# A nanobody against a Methylococcaceae DUF4404 protein

An arginine stands out on the helical, largely acidic surface that this nanobody addresses on its target, a DUF4404 family protein from Methylococcaceae. Its charged tip offers hydrogen bonds and a salt bridge, while its long stem offers room for nonpolar packing. All structures and outcomes here are model predictions, and experiments might show something different.

Target sequence: MSQQKLNDVIHELKNQIASLEVSDAQAKQKLQSLVEGLEEKLRSPADAGHHHGLVEEVRDSVEHFEVEHPRITAILNDLMMTLSNMGI

Starting nanobody: QVQLVESGGGLVQAGGSLRLSCVVSGSVSNILLAGWYRQAPGKQRELVAAIYGDDTLYYVDSVKGRFTISKDNAKKTVYLQMNSLKPEDTADYFCNLLLGGGLGRDVWGQGTQVTVSS

Modelled complex:
Amino acid sequence: MSQQKLNDVIHELKNQIASLEVSDAQAKQKLQSLVEGLEEKLRSPADAGHHHGLVEEVRDSVEHFEVEHPRITAILNDLMMTLSNMGI
Amino acid sequence: QVQLVESGGGLVQAGGSLRLSCVVSGSVSNILLAGWYRQAPGKQRELVAAIYGDDTLYYVDSVKGRFTISKDNAKKTVYLQMNSLKPEDTADYFCNLLLGGGLGRDVWGQGTQVTVSS
Repeated sequence: MSQQKLNDVIHELKNQIASLEVSDAQAKQKLQSLVEGLEEKLRSPADAGHHHGLVEEVRDSVEHFEVEHPRITAILNDLMMTLSNMGI
Repeated sequence: QVQLVESGGGLVQAGGSLRLSCVVSGSVSNILLAGWYRQAPGKQRELVAAIYGDDTLYYVDSVKGRFTISKDNAKKTVYLQMNSLKPEDTADYFCNLLLGGGLGRDVWGQGTQVTVSS
């Protein structure tokens, strides 16, 4: 259940990456790196300690995007809530 | 099904005002962002103003102080008040909802044309 919600939010992040303009190359690279890290952590045998850093990585990304990228910010806020609801 | 219907566009002289309305029909939950976008001929669609789920507001710099986004939850309507209109504001204006719930769905209206004459 919680893993499905996380996978769905990752899917939306990938959609946002695909919709970013060429002029947003730094933003695209940062989101791609975040998605790769999230997918790697999902492939590991899960425990609460293993997922601990995911919320911190998302928070750092929110701070990076919040001024110029409202859609990405909204999705990242939803991701933080999803991770928190999973006990991470 | 969620549908968005925009209204309030039209022709107006520079310096004038218009109010756009976006009526949301259907059941809606978990709105991450509600916003107004515009697209002028030959340009990319740009976000003009938005309301986050926590009611925090966003405006693009070119409209700050002139445009106001608001909502009326009882009427399920999102508004864009456009004052001090300039010819540069001429565009198709689109209402959008970005929905959560894991699928990250965008819902778009059909758009309403705003033309500002000099």

Numbering is sequential along each chain, with no antibody scheme applied. The arginine is target R71. At the start, binder D106 forms a salt bridge with it, Y37 and N96 hydrogen-bond to it, and L33 and L98 rest against it. Each round mutates the parent, meaning the best design so far.

## CDR1, from target P70 to D78

Round 1 makes N30Y, and predicted binding stays about the same. Binder N30 only grazes target D78, and the tyrosine just brushes D78 and M81. The larger side chain apparently finds little to hold at this edge of the site, and it is not kept.

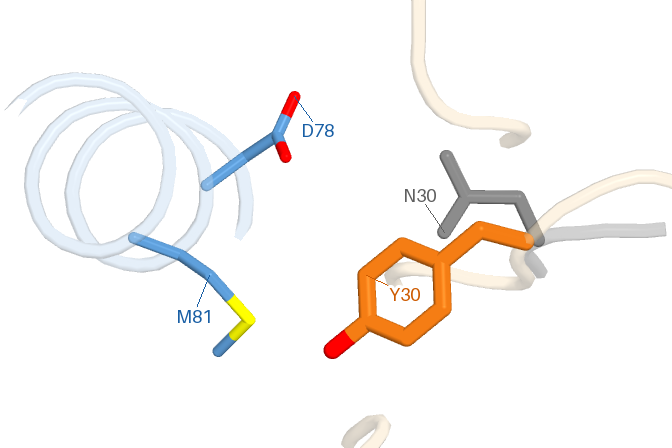
N30Y near target D78 and M81, with the old side chain gray, the new one orange and target residues blue. These views use one predicted model apiece and draw its polar contacts as dashes; only those that persist from model to model count as bonds in the text.

In round 2, L33W is predicted to impair binding. The parent's leucine sits against target P70 and R71, whereas the model cannot place the tryptophan variant reliably. An indole may be too bulky for this space, and L33 stays.

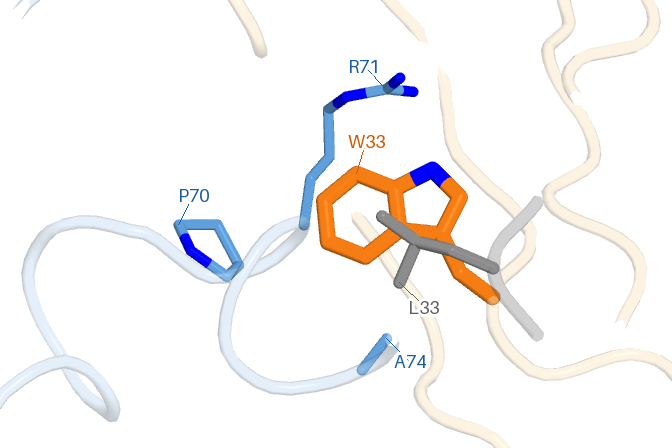
L33W beside target P70, R71 and A74.

With L32R in round 3, the modelled interaction gets weaker. Binder L32 lies against target D78, so arginine might seem a natural partner, but the variant has no dependable pose. Losing the compact nonpolar side chain may cost more than an opposite charge can repay.

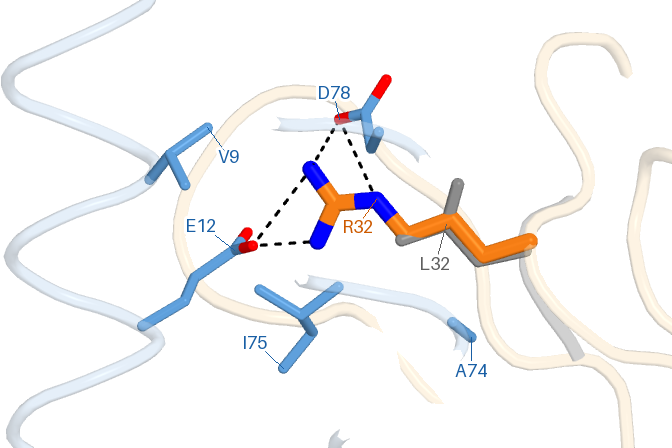
L32R with target V9, E12, A74, I75 and D78.

## Around target P70, R71 and A74

Round 4 tries Y52T in CDR2, with no clear change in predicted binding. The tyrosine covers target P70, T73 and A74, while the shorter threonine makes no lasting contact. Binder L33 also loses its packing against R71, and Y37 its hydrogen bond to it. The contacts do not explain why these losses cost so little. The parent keeps Y52.

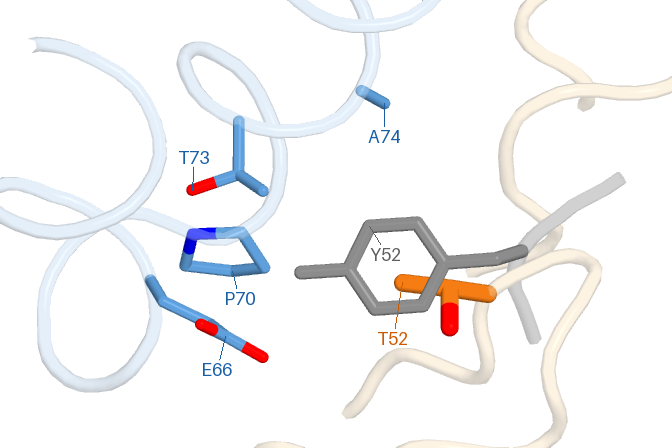
Y52T facing target E66, P70, T73 and A74.

The L33I variant of round 5 is far less likely to bind, by the model. Leucine's contacts with target P70 and R71 give way to an uncertain placement of the binder. Isoleucine has the same size and similar hydrophobicity but branches closer to the backbone, which suggests that shape matters at this CDR1 position.

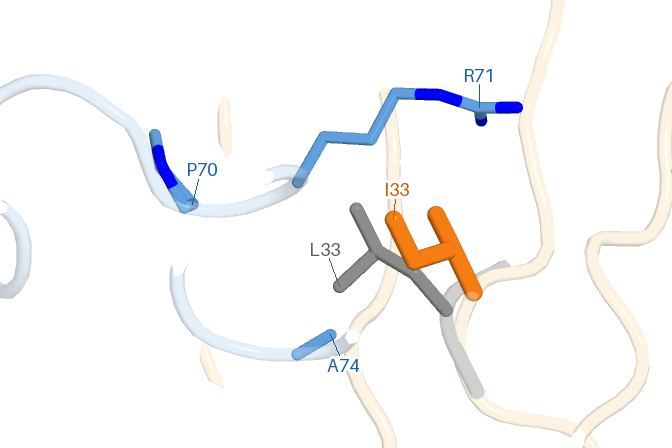
L33I next to target P70, R71 and A74.

Round 6 puts L98K into CDR3, and the modelled interaction gets much weaker. The leucine packs against target R71 and I75, and no convincing complex emerges with lysine. A likely reason is that it brings a positive charge close to the arginine and onto a nonpolar patch.

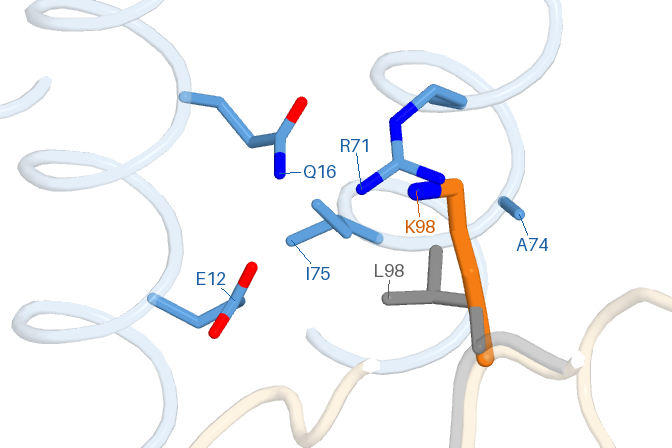
L98K laid onto the parent's pose, with target E12, Q16, R71, A74 and I75.

Y58I, in round 7, leaves the nanobody about as likely to bind, by the model. The CDR2 tyrosine leans on target P70, which isoleucine hardly reaches, and binder framework residue L47 loses its own contact with that proline. This packing seems to contribute little, but the mutation offers no gain and is dropped.

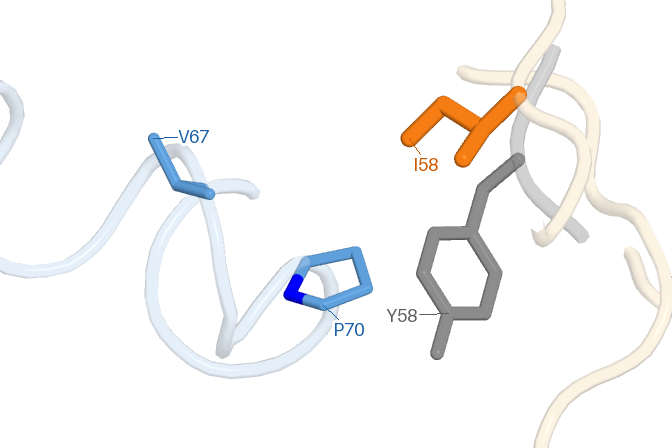
Y58I near target V67 and P70.

## The CDR1 leucines

Round 8 introduces L33K, which is predicted to impair binding severely. Where leucine meets target P70 and R71, lysine leaves the model unsure how the chains fit together. Repulsion from R71 may contribute, although the uncharged tryptophan and isoleucine also fare poorly, so loss of leucine's particular fit is the broader explanation.

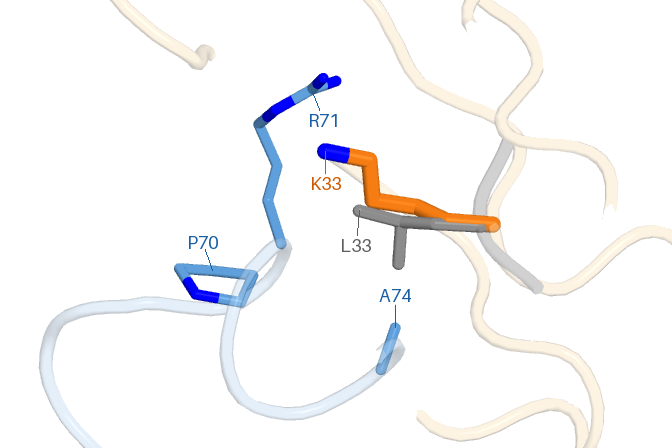
L33K superimposed on the parent's pose, beside target P70, R71 and A74.

In round 9, L32N makes binding less likely, by the model. Asparagine could in principle hydrogen-bond to target D78, which the leucine touches, but the variant settles into no reliable arrangement. Together with L32R, this suggests that position 32 prefers a nonpolar side chain even beside an acid. The starting design remains the parent.

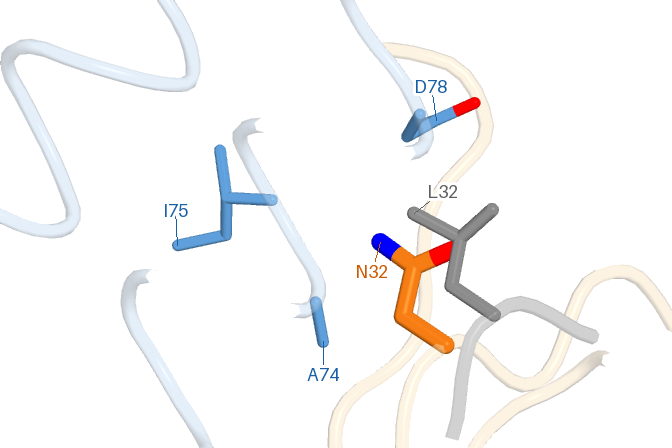
L32N with target A74, I75 and D78.

## CDR3 across the target helices

Round 10 makes G104Y, and the modelled interaction gets much stronger. Glycine, with no side chain, only skims target E12. The tyrosine packs against D8, V9 and E12 on one helical stretch and I75 and D78 on another, and it hydrogen-bonds to D78. The gain plausibly comes from a broad ring that spans both stretches while carrying a hydroxyl suited to their acidic residues. This variant becomes the parent.

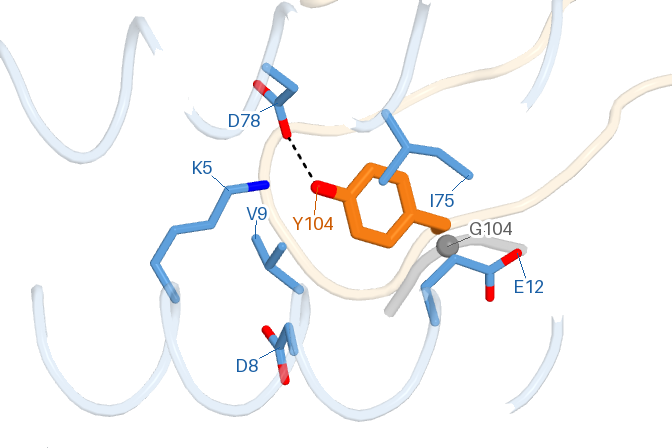
G104Y among target K5, D8, V9, E12, I75 and D78.

L98W follows in round 11 and is predicted to improve binding. In the current parent, L98 packs only against target R71. Tryptophan keeps that contact and extends to E12, Q16, A74 and I75. Its flat indole probably fills space that leucine leaves open, and aromatic faces generally pair well with arginine. The parent is now G104Y+L98W.

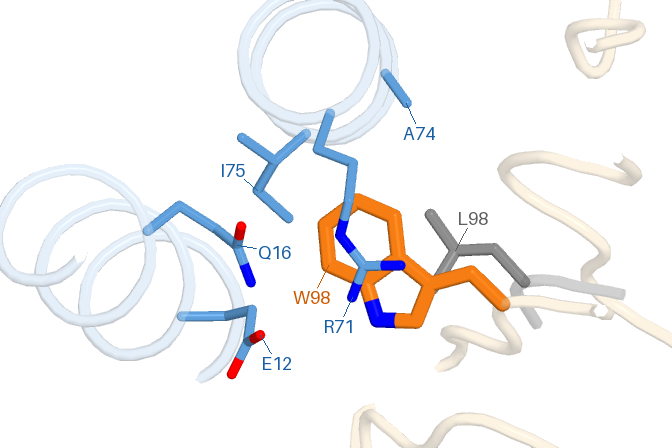
L98W among target E12, Q16, R71, A74 and I75.

## The surface around target D78

With Y104M in round 12, the nanobody is much less likely to bind, by the model. Methionine still touches target V9 and E12 but gives up D8, I75 and D78, including the hydrogen bond. Binder W98 also loses target Q16, and a regained hydrogen bond from binder N96 to R71 does not make up the difference. A flexible nonpolar chain seems unable to bridge the site as tyrosine does.

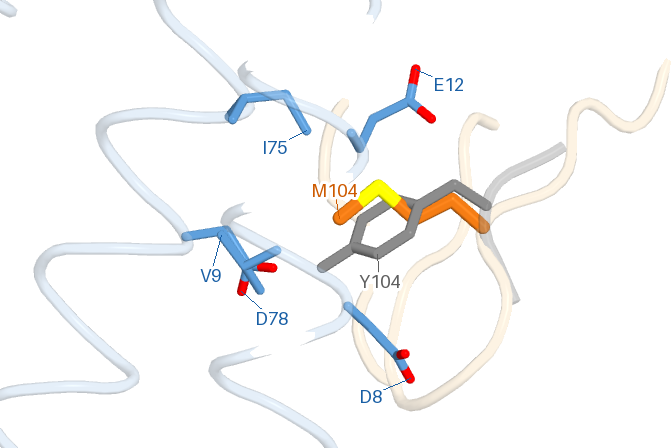
Y104M with target D8, V9, E12, I75 and D78.

Round 13 repeats L32R on the current parent, and it is again predicted to impair binding. This time the arginine has a defined position, lying against target D78 and forming a salt bridge with it, but also approaching the positive target K5. Elsewhere, binder L33 regains packing against R71 and N96 its hydrogen bond to it, while W98 loses target A74 and Y104 loses target D8. The nearby like charge and the disturbed aromatic packing may outweigh the new salt bridge. L32 stays.

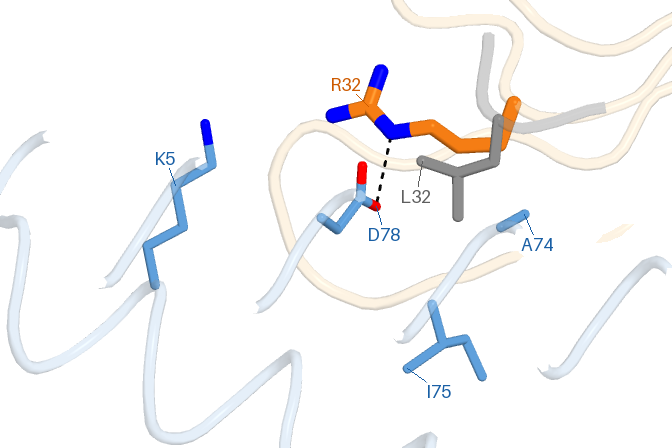
L32R near target K5, A74, I75 and D78.

In round 14, Y104N sharply weakens the modelled interaction. The tyrosine's reach from target D8, V9 and E12 across to I75 and D78 is replaced by a complex the model cannot resolve with confidence. Asparagine can donate hydrogen bonds but is short and has no ring. Read alongside methionine, it suggests that neither polarity nor hydrophobicity alone is enough here.

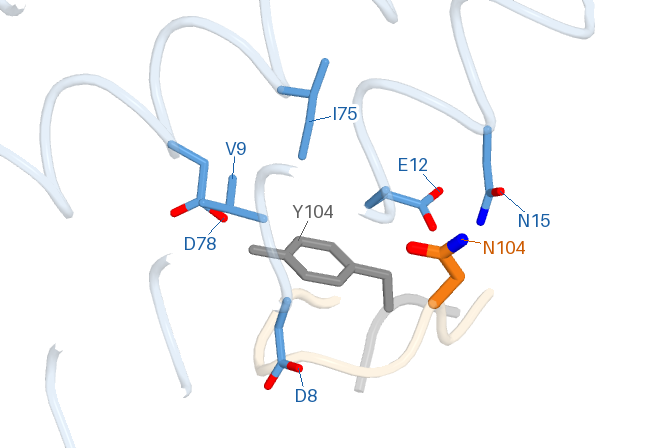
Y104N placed on the parent's pose, with target D8, V9, E12, N15, I75 and D78.

## CDR3 at target R71

Round 15 tests D106E, which is predicted to impair binding greatly. Both aspartate and glutamate form the salt bridge with target R71, and the only contact lost is between binder W98 and target Q16. The extra methylene may shift the neighboring packing, but the contacts do not account for so large an effect. The parent keeps D106.

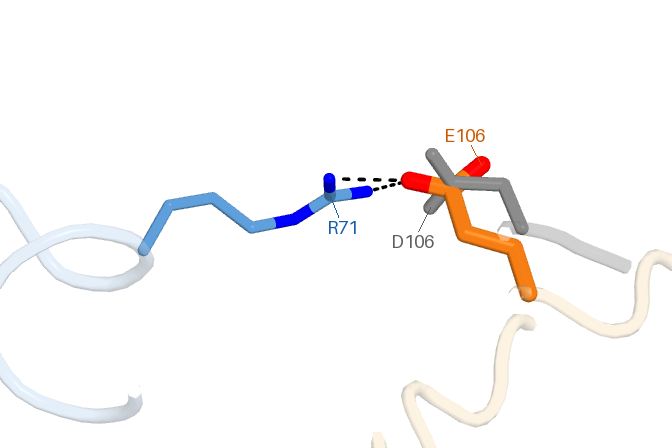
D106E opposite target R71.

W98Q, in round 16, makes binding far less likely, by the model. Tryptophan lies against target E12, Q16, R71, A74 and I75, whereas the glutamine variant cannot be positioned with any certainty. With lysine also poor and leucine workable, position 98 appears to favor a large hydrophobic surface. W98 is retained.

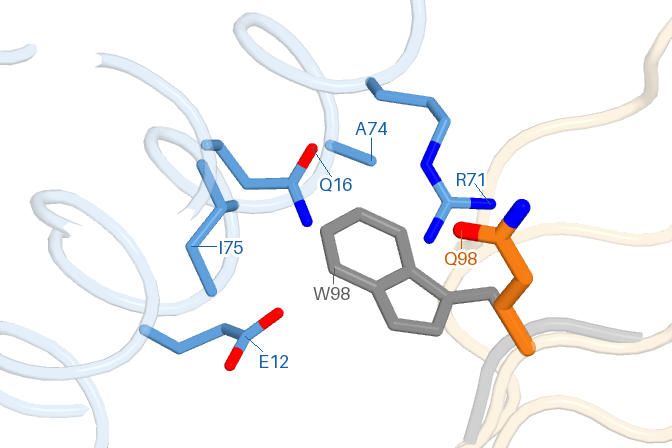
W98Q overlaid on the parent's pose, with target E12, Q16, R71, A74 and I75.

## The whole interface

The best design overall is G104Y+L98W. By the model, it is far more likely to bind than the starting nanobody, although confidence in its interface is only moderate.

Final nanobody: QVQLVESGGGLVQAGGSLRLSCVVSGSVSNILLAGWYRQAPGKQRELVAAIYGDDTLYYVDSVKGRFTISKDNAKKTVYLQMNSLKPEDTADYFCNLWLGGGLYRDVWGQGTQVTVSS

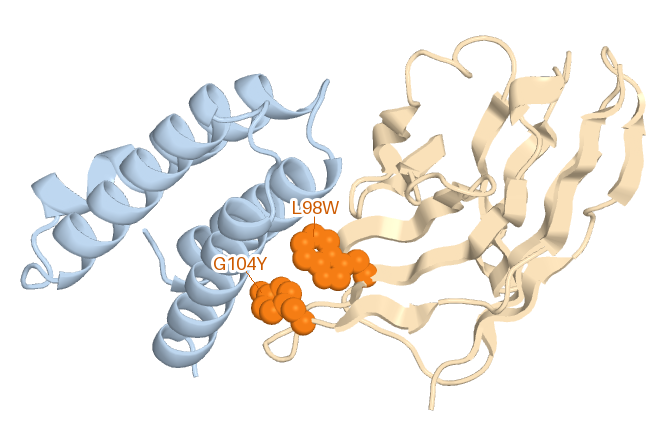
The final complex, with the target pale blue, the binder pale orange and the side chains from G104Y+L98W as orange spheres.

The predictions favor a binder whose CDR3 lays large aromatic side chains across the target helices. Tyrosine at binder position 104 spans target V9 and I75 and hydrogen-bonds to D78, while tryptophan at 98 covers the surface from E12 and Q16 to R71, A74 and I75. Aspartate at 106 is preferred over glutamate as the partner for R71. In CDR1, leucine is the best residue tried at both 32 and 33, which in the final complex touch target D78 and A74 respectively. Binder positions 30, 52 and 58 each tolerate the one substitution tried, without gain.

The predictions disfavor positive charge at binder positions 32, 33 and 98, even where a salt bridge can form. They also disfavor polar amides at 32, 98 and 104, methionine in place of the ring at 104, and added bulk or different branching at 33.